Tuning a minibinder against a HicB family antitoxin

The starting design is a helical minibinder of 72 residues, set against a type II toxin-antitoxin system HicB family antitoxin from a Caldilineaceae bacterium.

Target sequence: MNTQPFIYQIRVQGHFGNTLSEWFAPLRVCNEPTGEAALTGLMRDQAELYGVLLKLYNLNFTLIAVQRVATTDEHN

Starting design: SESLEERLLRAKTPDEILSVFREIYREVREELGGASSERIKAVMRALGEEFLRQNPSPEGKEAFERFMRELQ

Predicted complex (target, then binder):
Amino acid sequence: MNTQPFIYQIRVQGHFGNTLSEWFAPLRVCNEPTGEAALTGLMRDQAELYGVLLKLYNLNFTLIAVQRVATTDEHN
Amino acid sequence: SESLEERLLRAKTPDEILSVFREIYREVREELGGASSERIKAVMRALGEEFLRQNPSPEGKEAFERFMRELQ
């Protein structure tokens, strides 16, 4: 079972203002010109990832994608 | 620049904490412009419940319960 931390990028429809962006700290929130937002950060395990996804669901953001980003230890 | 958690923790009495919840509510309504009152209420519930989970206190619980009753 893989329990290593990975950096994830979570994409949702809509943008975050300052108040809601800080709710997701330390994840970095980038509002994109397309009308989407990307939340990026380290998840120490899948439970932490699902915790962030649950928070987004409870705030009624529409989930677009969840992507695992390569760490510095990953090749190719 | 000050997080939601920091703002709520600076407040000491239930009345002060309630006032901060009201400020956060106005900000969330503005940020989610066009959202239904039901969505705004759900957002405030999620924010307050998470704050109390991480920072349990009788004063915070009282303020949050009073705040959510105001939104009914």

On the binder's second helix, E31 hydrogen bonds to the target backbone at N18, T19 and L20, and both E31 and E27 bond to T19. The following loop lays L32 against target L20. Along the third helix, R39 and V43 meet target L59, while L47 and E50 join the first helix's L4 around target W23. All structures and outcomes here come from computer predictions judged at the interface, not from measurements.

The first round tries E2F/E27R/L32A. Binder E2 only grazes target E22, whereas E27 bonds to T19 and L32 rests on L20. The modelled interface deteriorates. The binder shifts, bringing A32 against target L59 and leaving R27 on T19 without the hydrogen bond. L4 loses its contacts and R39 its backbone bond, and new contacts elsewhere apparently fail to compensate.

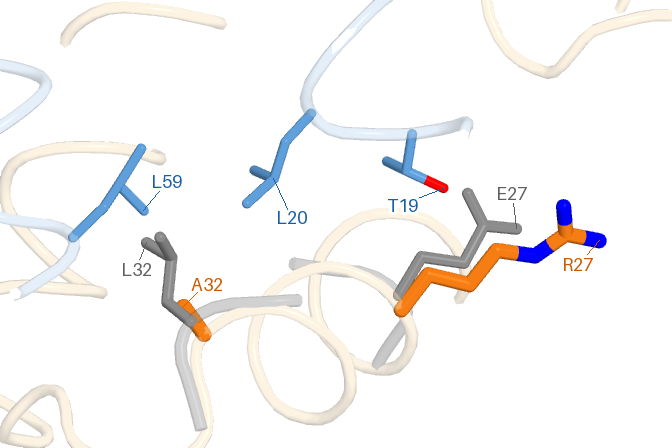
L32A and E27R near target T19, L20 and L59, with the old binder overlaid on the new pose, old side chains gray, new ones orange and target residues blue. Dashes in these pictures mark polar contacts in a single prediction; the discussion ignores those that don't recur across predictions.

L4A/E31V changes the leucine touching target T19 and W23 and the glutamate bonded to the target backbone. The predicted loss is large, and no reliable pose emerges. Valine's side chain cannot make hydrogen bonds, a likely cause, though trimming L4 may contribute.

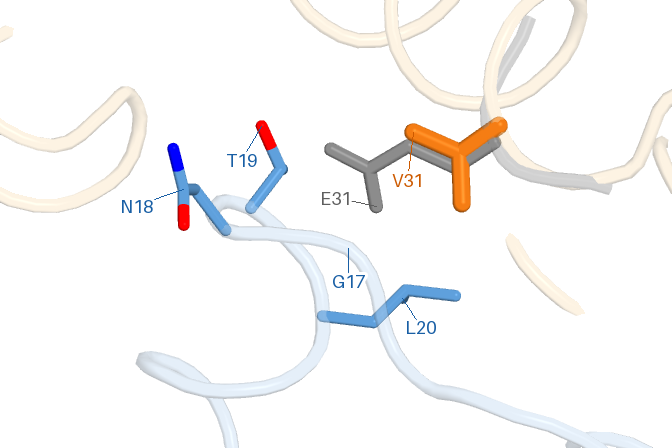
E31V laid onto the earlier pose, beside target G17, N18, T19 and L20.

Next, L32M/L47Q replaces the leucines lying against target L20 and W23, respectively. This variant is expected to be a weaker binder, and its placement is uncertain. A polar amide may suit the tryptophan ring poorly, but the two mutations cannot be separated.

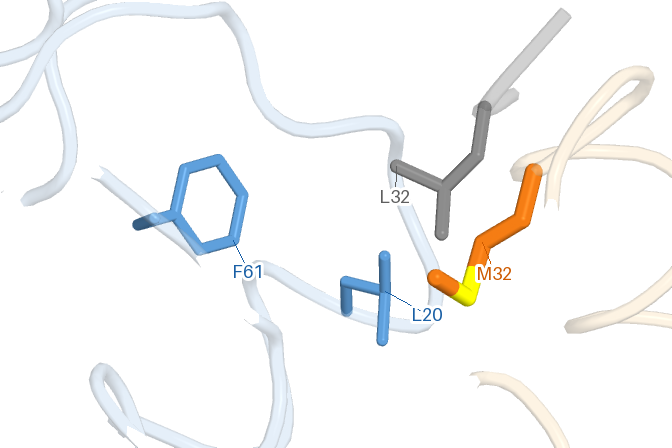
L32M with target L20 and F61.

In S3T/R39M, the serine brushes target E22, and the arginine bonds to the L59 backbone while leaning on N60. The pair is predicted to diminish binding. The model settles on no clear arrangement, perhaps because methionine cannot donate the arginine's hydrogen bond.

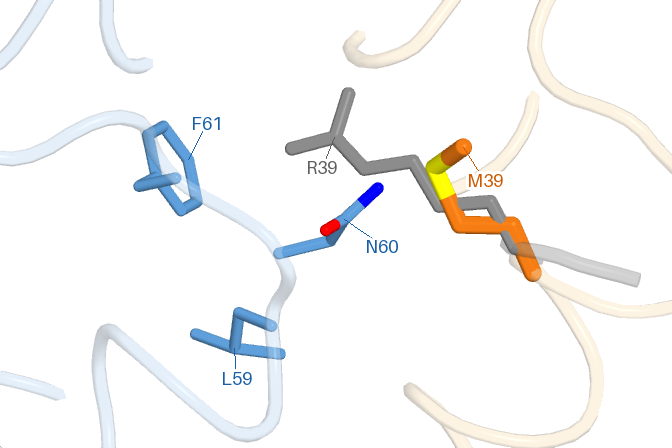
R39M beside target L59, N60 and F61.

E2N/I24Q alters two residues that only skim the target, at E22 and T19. The result is far less likely to bind, by the model, and cannot be placed with confidence. Such light contacts do not explain this; possibly I24 supports the binder's own fold.

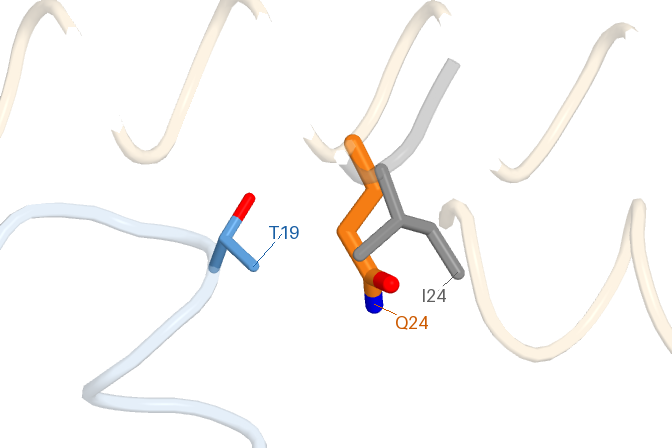
I24Q next to target T19.

With L47T/E50Q, two side chains resting on target W23 change together. The modelled interface deteriorates sharply, so the starting design remains the current lead. There is no dependable pose to inspect, but threonine may be too short and polar to cover the ring.

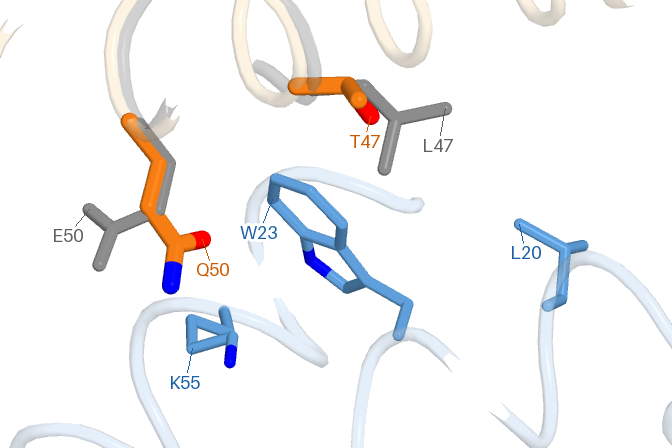
L47T and E50Q laid onto the earlier pose, with target L20, W23 and K55.

The seventh round, A42R/L47I, lengthens an alanine at the fringe of target N58 and reshapes the leucine on W23. This brings a predicted gain, and the variant becomes the current lead. I47 stays against W23, R42 lightly touches target N60, and binder E50 picks up a hydrogen bond to W23. Isoleucine may seat the ring more favorably, although either mutation could be responsible.

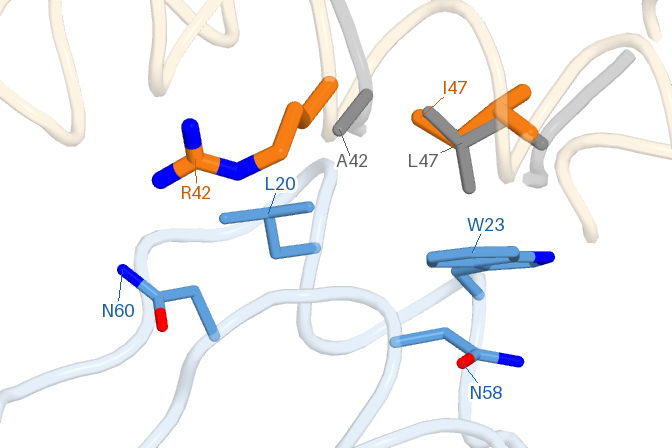
L47I and A42R among target L20, W23, N58 and N60.

On that background, I24M/A46L changes the isoleucine skimming target T19 and an alanine sitting against W23. A much weaker binder is expected, with no well-defined pose. Leucine plausibly crowds the tryptophan, though position 24 may matter too.

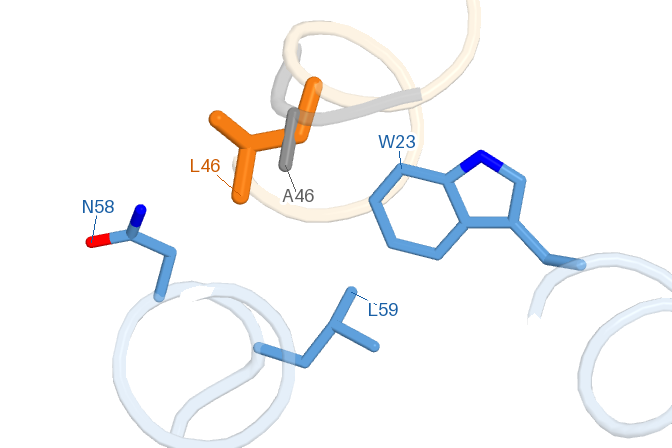
A46L with target W23, N58 and L59.

E5L, on its own, replaces a first-helix glutamate that has no lasting contact with the target. It is predicted to diminish binding and is not kept. L5 reaches target E22 and W23, and binder S3 bonds to E22, but L4 leaves W23 and E27 lets go of T19. In this setting, the exchange seems to cost more than it returns.

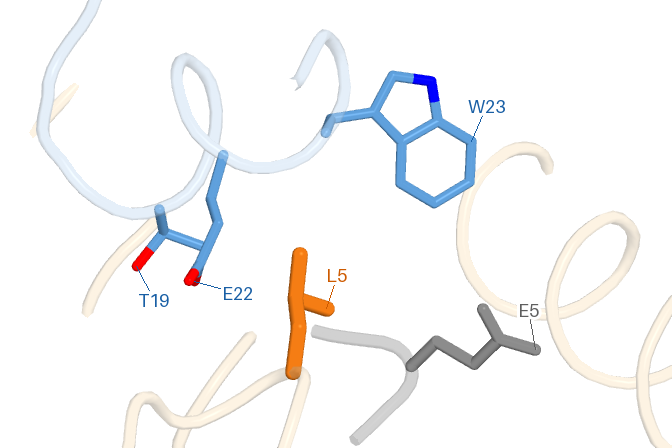
E5L near target T19, E22 and W23, with the old binder overlaid on the new pose.

V43A/R69A shortens the valine on target L59 and a fourth-helix arginine with no persistent target contact. The modelled interface improves, and both mutations carry forward. A43 only brushes target N58 and L59, while binder A46 now meets N58. A smaller residue at 43 may let the third helix settle closer, but a contribution from R69A cannot be excluded.

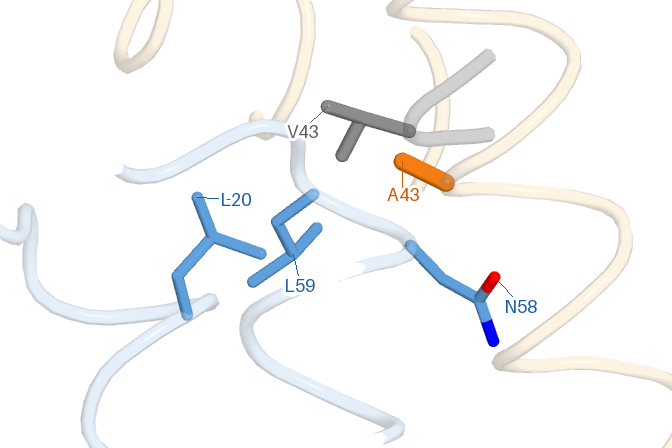
V43A beside target L20, N58 and L59.

E27K/E31Q takes the negative charge from both glutamates bonded to target T19. A large predicted loss follows, and the binder's position becomes unclear. The E31 carboxylate probably caps exposed backbone NH groups at the start of the target helix, a job neutral glutamine would do less well. A lysine nearby could add to the penalty.

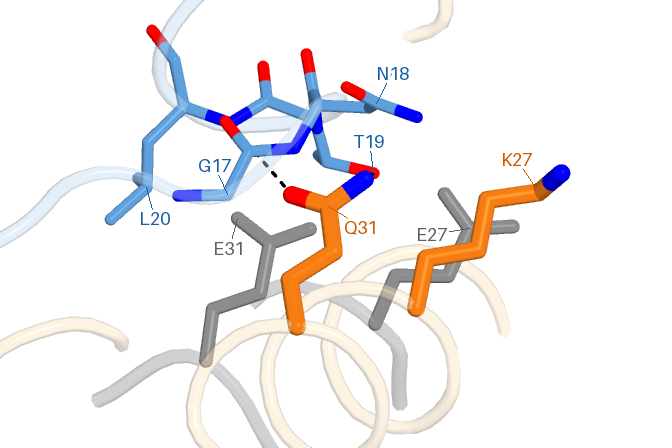
E31Q and E27K with target G17, N18, T19 and L20.

Then comes A46N/E50G. In the current lead, A46 touches target W23 and N58, while E50 bonds to W23 and by now forms a salt bridge with target K55. The variant is much less likely to bind, by the model. N46 makes its own hydrogen bond to W23 and still meets N58, but G50 scarcely reaches the ring and the salt bridge is gone. Glycine may also loosen the helix.

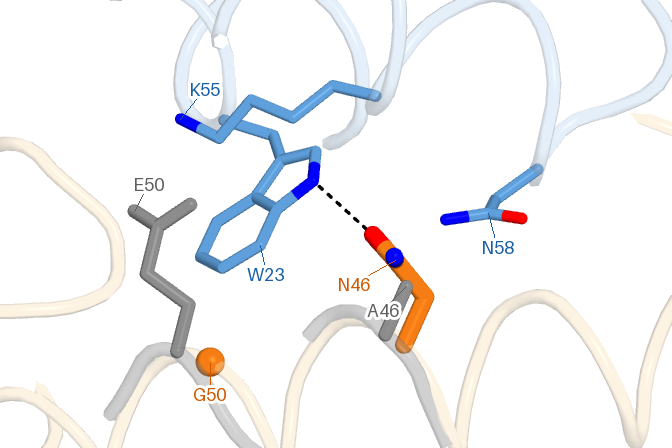
A46N and E50G near target W23, K55 and N58.

E50D takes one methylene from that same partner of target W23 and K55. It is predicted to boost binding and joins the current lead. Aspartate keeps the hydrogen bond, ring contact and salt bridge, and binder S1 gains a hydrogen bond to target E22. The shorter acid may hold the same partners with less flexibility to give up.

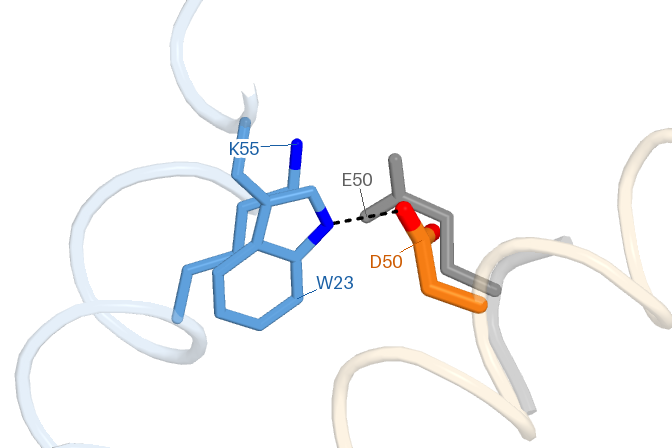
E50D with target W23 and K55.

V28N puts an amide in place of a second-helix valine that touches target L20. The modelled interface deteriorates badly, leaving no trustworthy pose. This single mutation suggests that L20 needs a nonpolar neighbor, since burying an amide without bonding partners is costly.

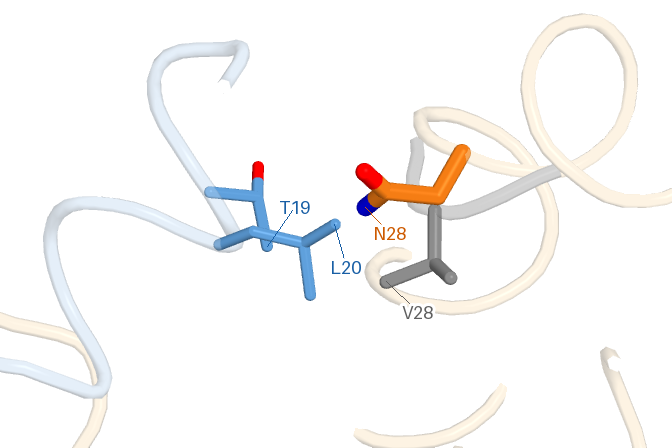
V28N laid onto the earlier pose, beside target T19 and L20.

E27V/L32I replaces the glutamate bonded to target T19 and the loop leucine on L20. The design is expected to be a far weaker binder, and how it would dock is unresolved. Valine cannot keep the hydrogen bond, and a beta-branched residue may fit the loop poorly; neither effect is isolated.

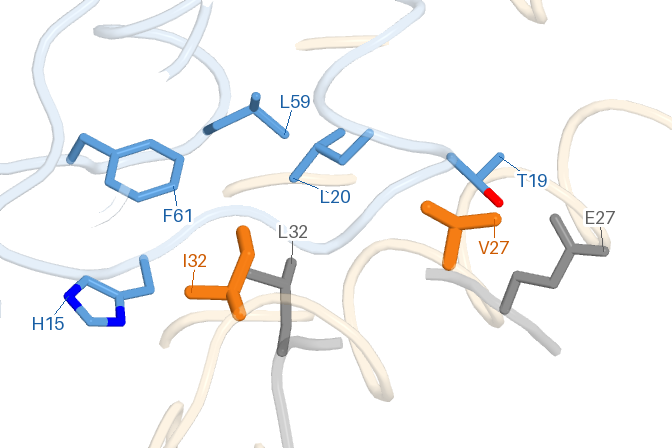
L32I and E27V among target H15, T19, L20, L59 and F61.

R42K/I47M changes an arginine that now hydrogen bonds to target N58, along with the isoleucine on W23. Conservative as both look, the predicted loss is large. K42 hardly reaches N58 and binder S1 loses its bond to target E22, while M47 still touches W23. Lysine's failure to reproduce the guanidinium's bonding is a plausible cause, as is methionine's greater flexibility.

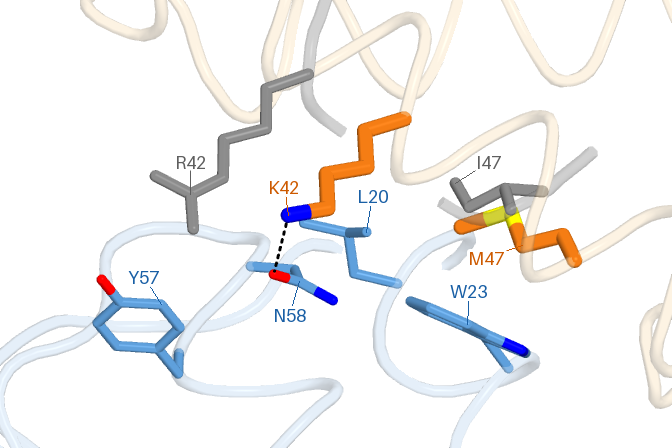
R42K and I47M with target L20, W23, Y57 and N58.

E5L/E23A/R39T replaces two glutamates lacking stable target contacts and the arginine that bonds to the target L59 backbone and touches N60. The modelled interface improves, making this the current lead. T39 hydrogen bonds to N60, binder L32 gains target F61, and A23 stays out of the interface. L5 again meets target E22 and W23, with S3 replacing S1 on E22, while L4 loses W23 and E27 its bond to T19. Since E5L alone was unfavorable earlier, the benefit may come from its companions or the changed background.

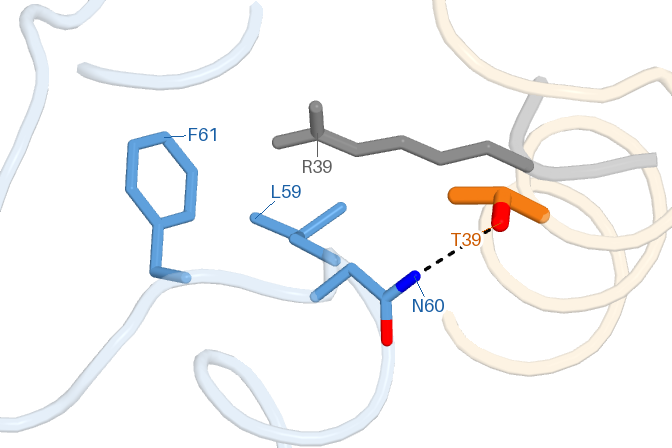
R39T beside target L59, N60 and F61.

That design, carrying E5L/E23A/R39T/A42R/V43A/L47I/E50D/R69A, is the best of the run. Its interface is confidently modelled, and it is expected to be a much stronger binder than the starting design.

Final design: SESLLERLLRAKTPDEILSVFRAIYREVREELGGASSETIKRAMRAIGEDFLRQNPSPEGKEAFERFMAELQ

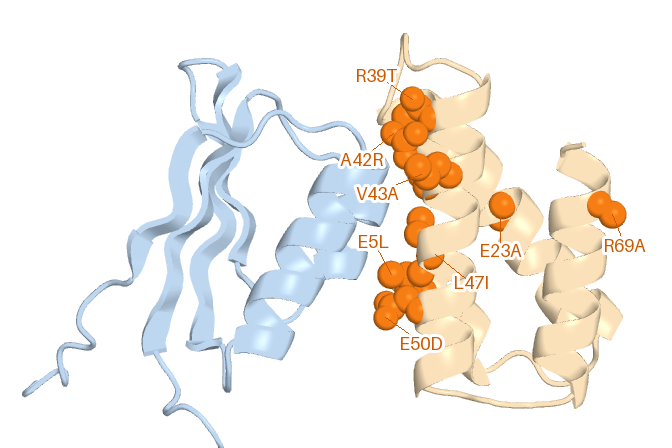
The whole final complex, with the target pale blue, the binder pale orange and side chains that differ from the start as orange spheres.

The predictions favor a binder that covers the target's L20 and W23 with nonpolar side chains and sets hydrogen bonds around them. At the start of the target helix, that means glutamate at binder position 31 for the backbone of N18 through L20, with V28 and L32 against L20. The bond from binder E27 appears dispensable. Around target W23, they favor a small residue at 46, isoleucine at 47 and an acid at 50, preferably aspartate, that also reaches K55. Along target N58 to N60, the preferred set is a hydrogen-bonding residue such as threonine at 39, arginine at 42 and alanine at 43.

The clearest thing to avoid is a polar residue like asparagine at 28. Combined mutations also argue, less directly, against removing the acid at 31 or 50, enlarging 46, making 47 polar, or replacing I24 or L32. Even a swap to a similar side chain deserves checking, because the predicted fit at this site seems to depend on exact reach and shape.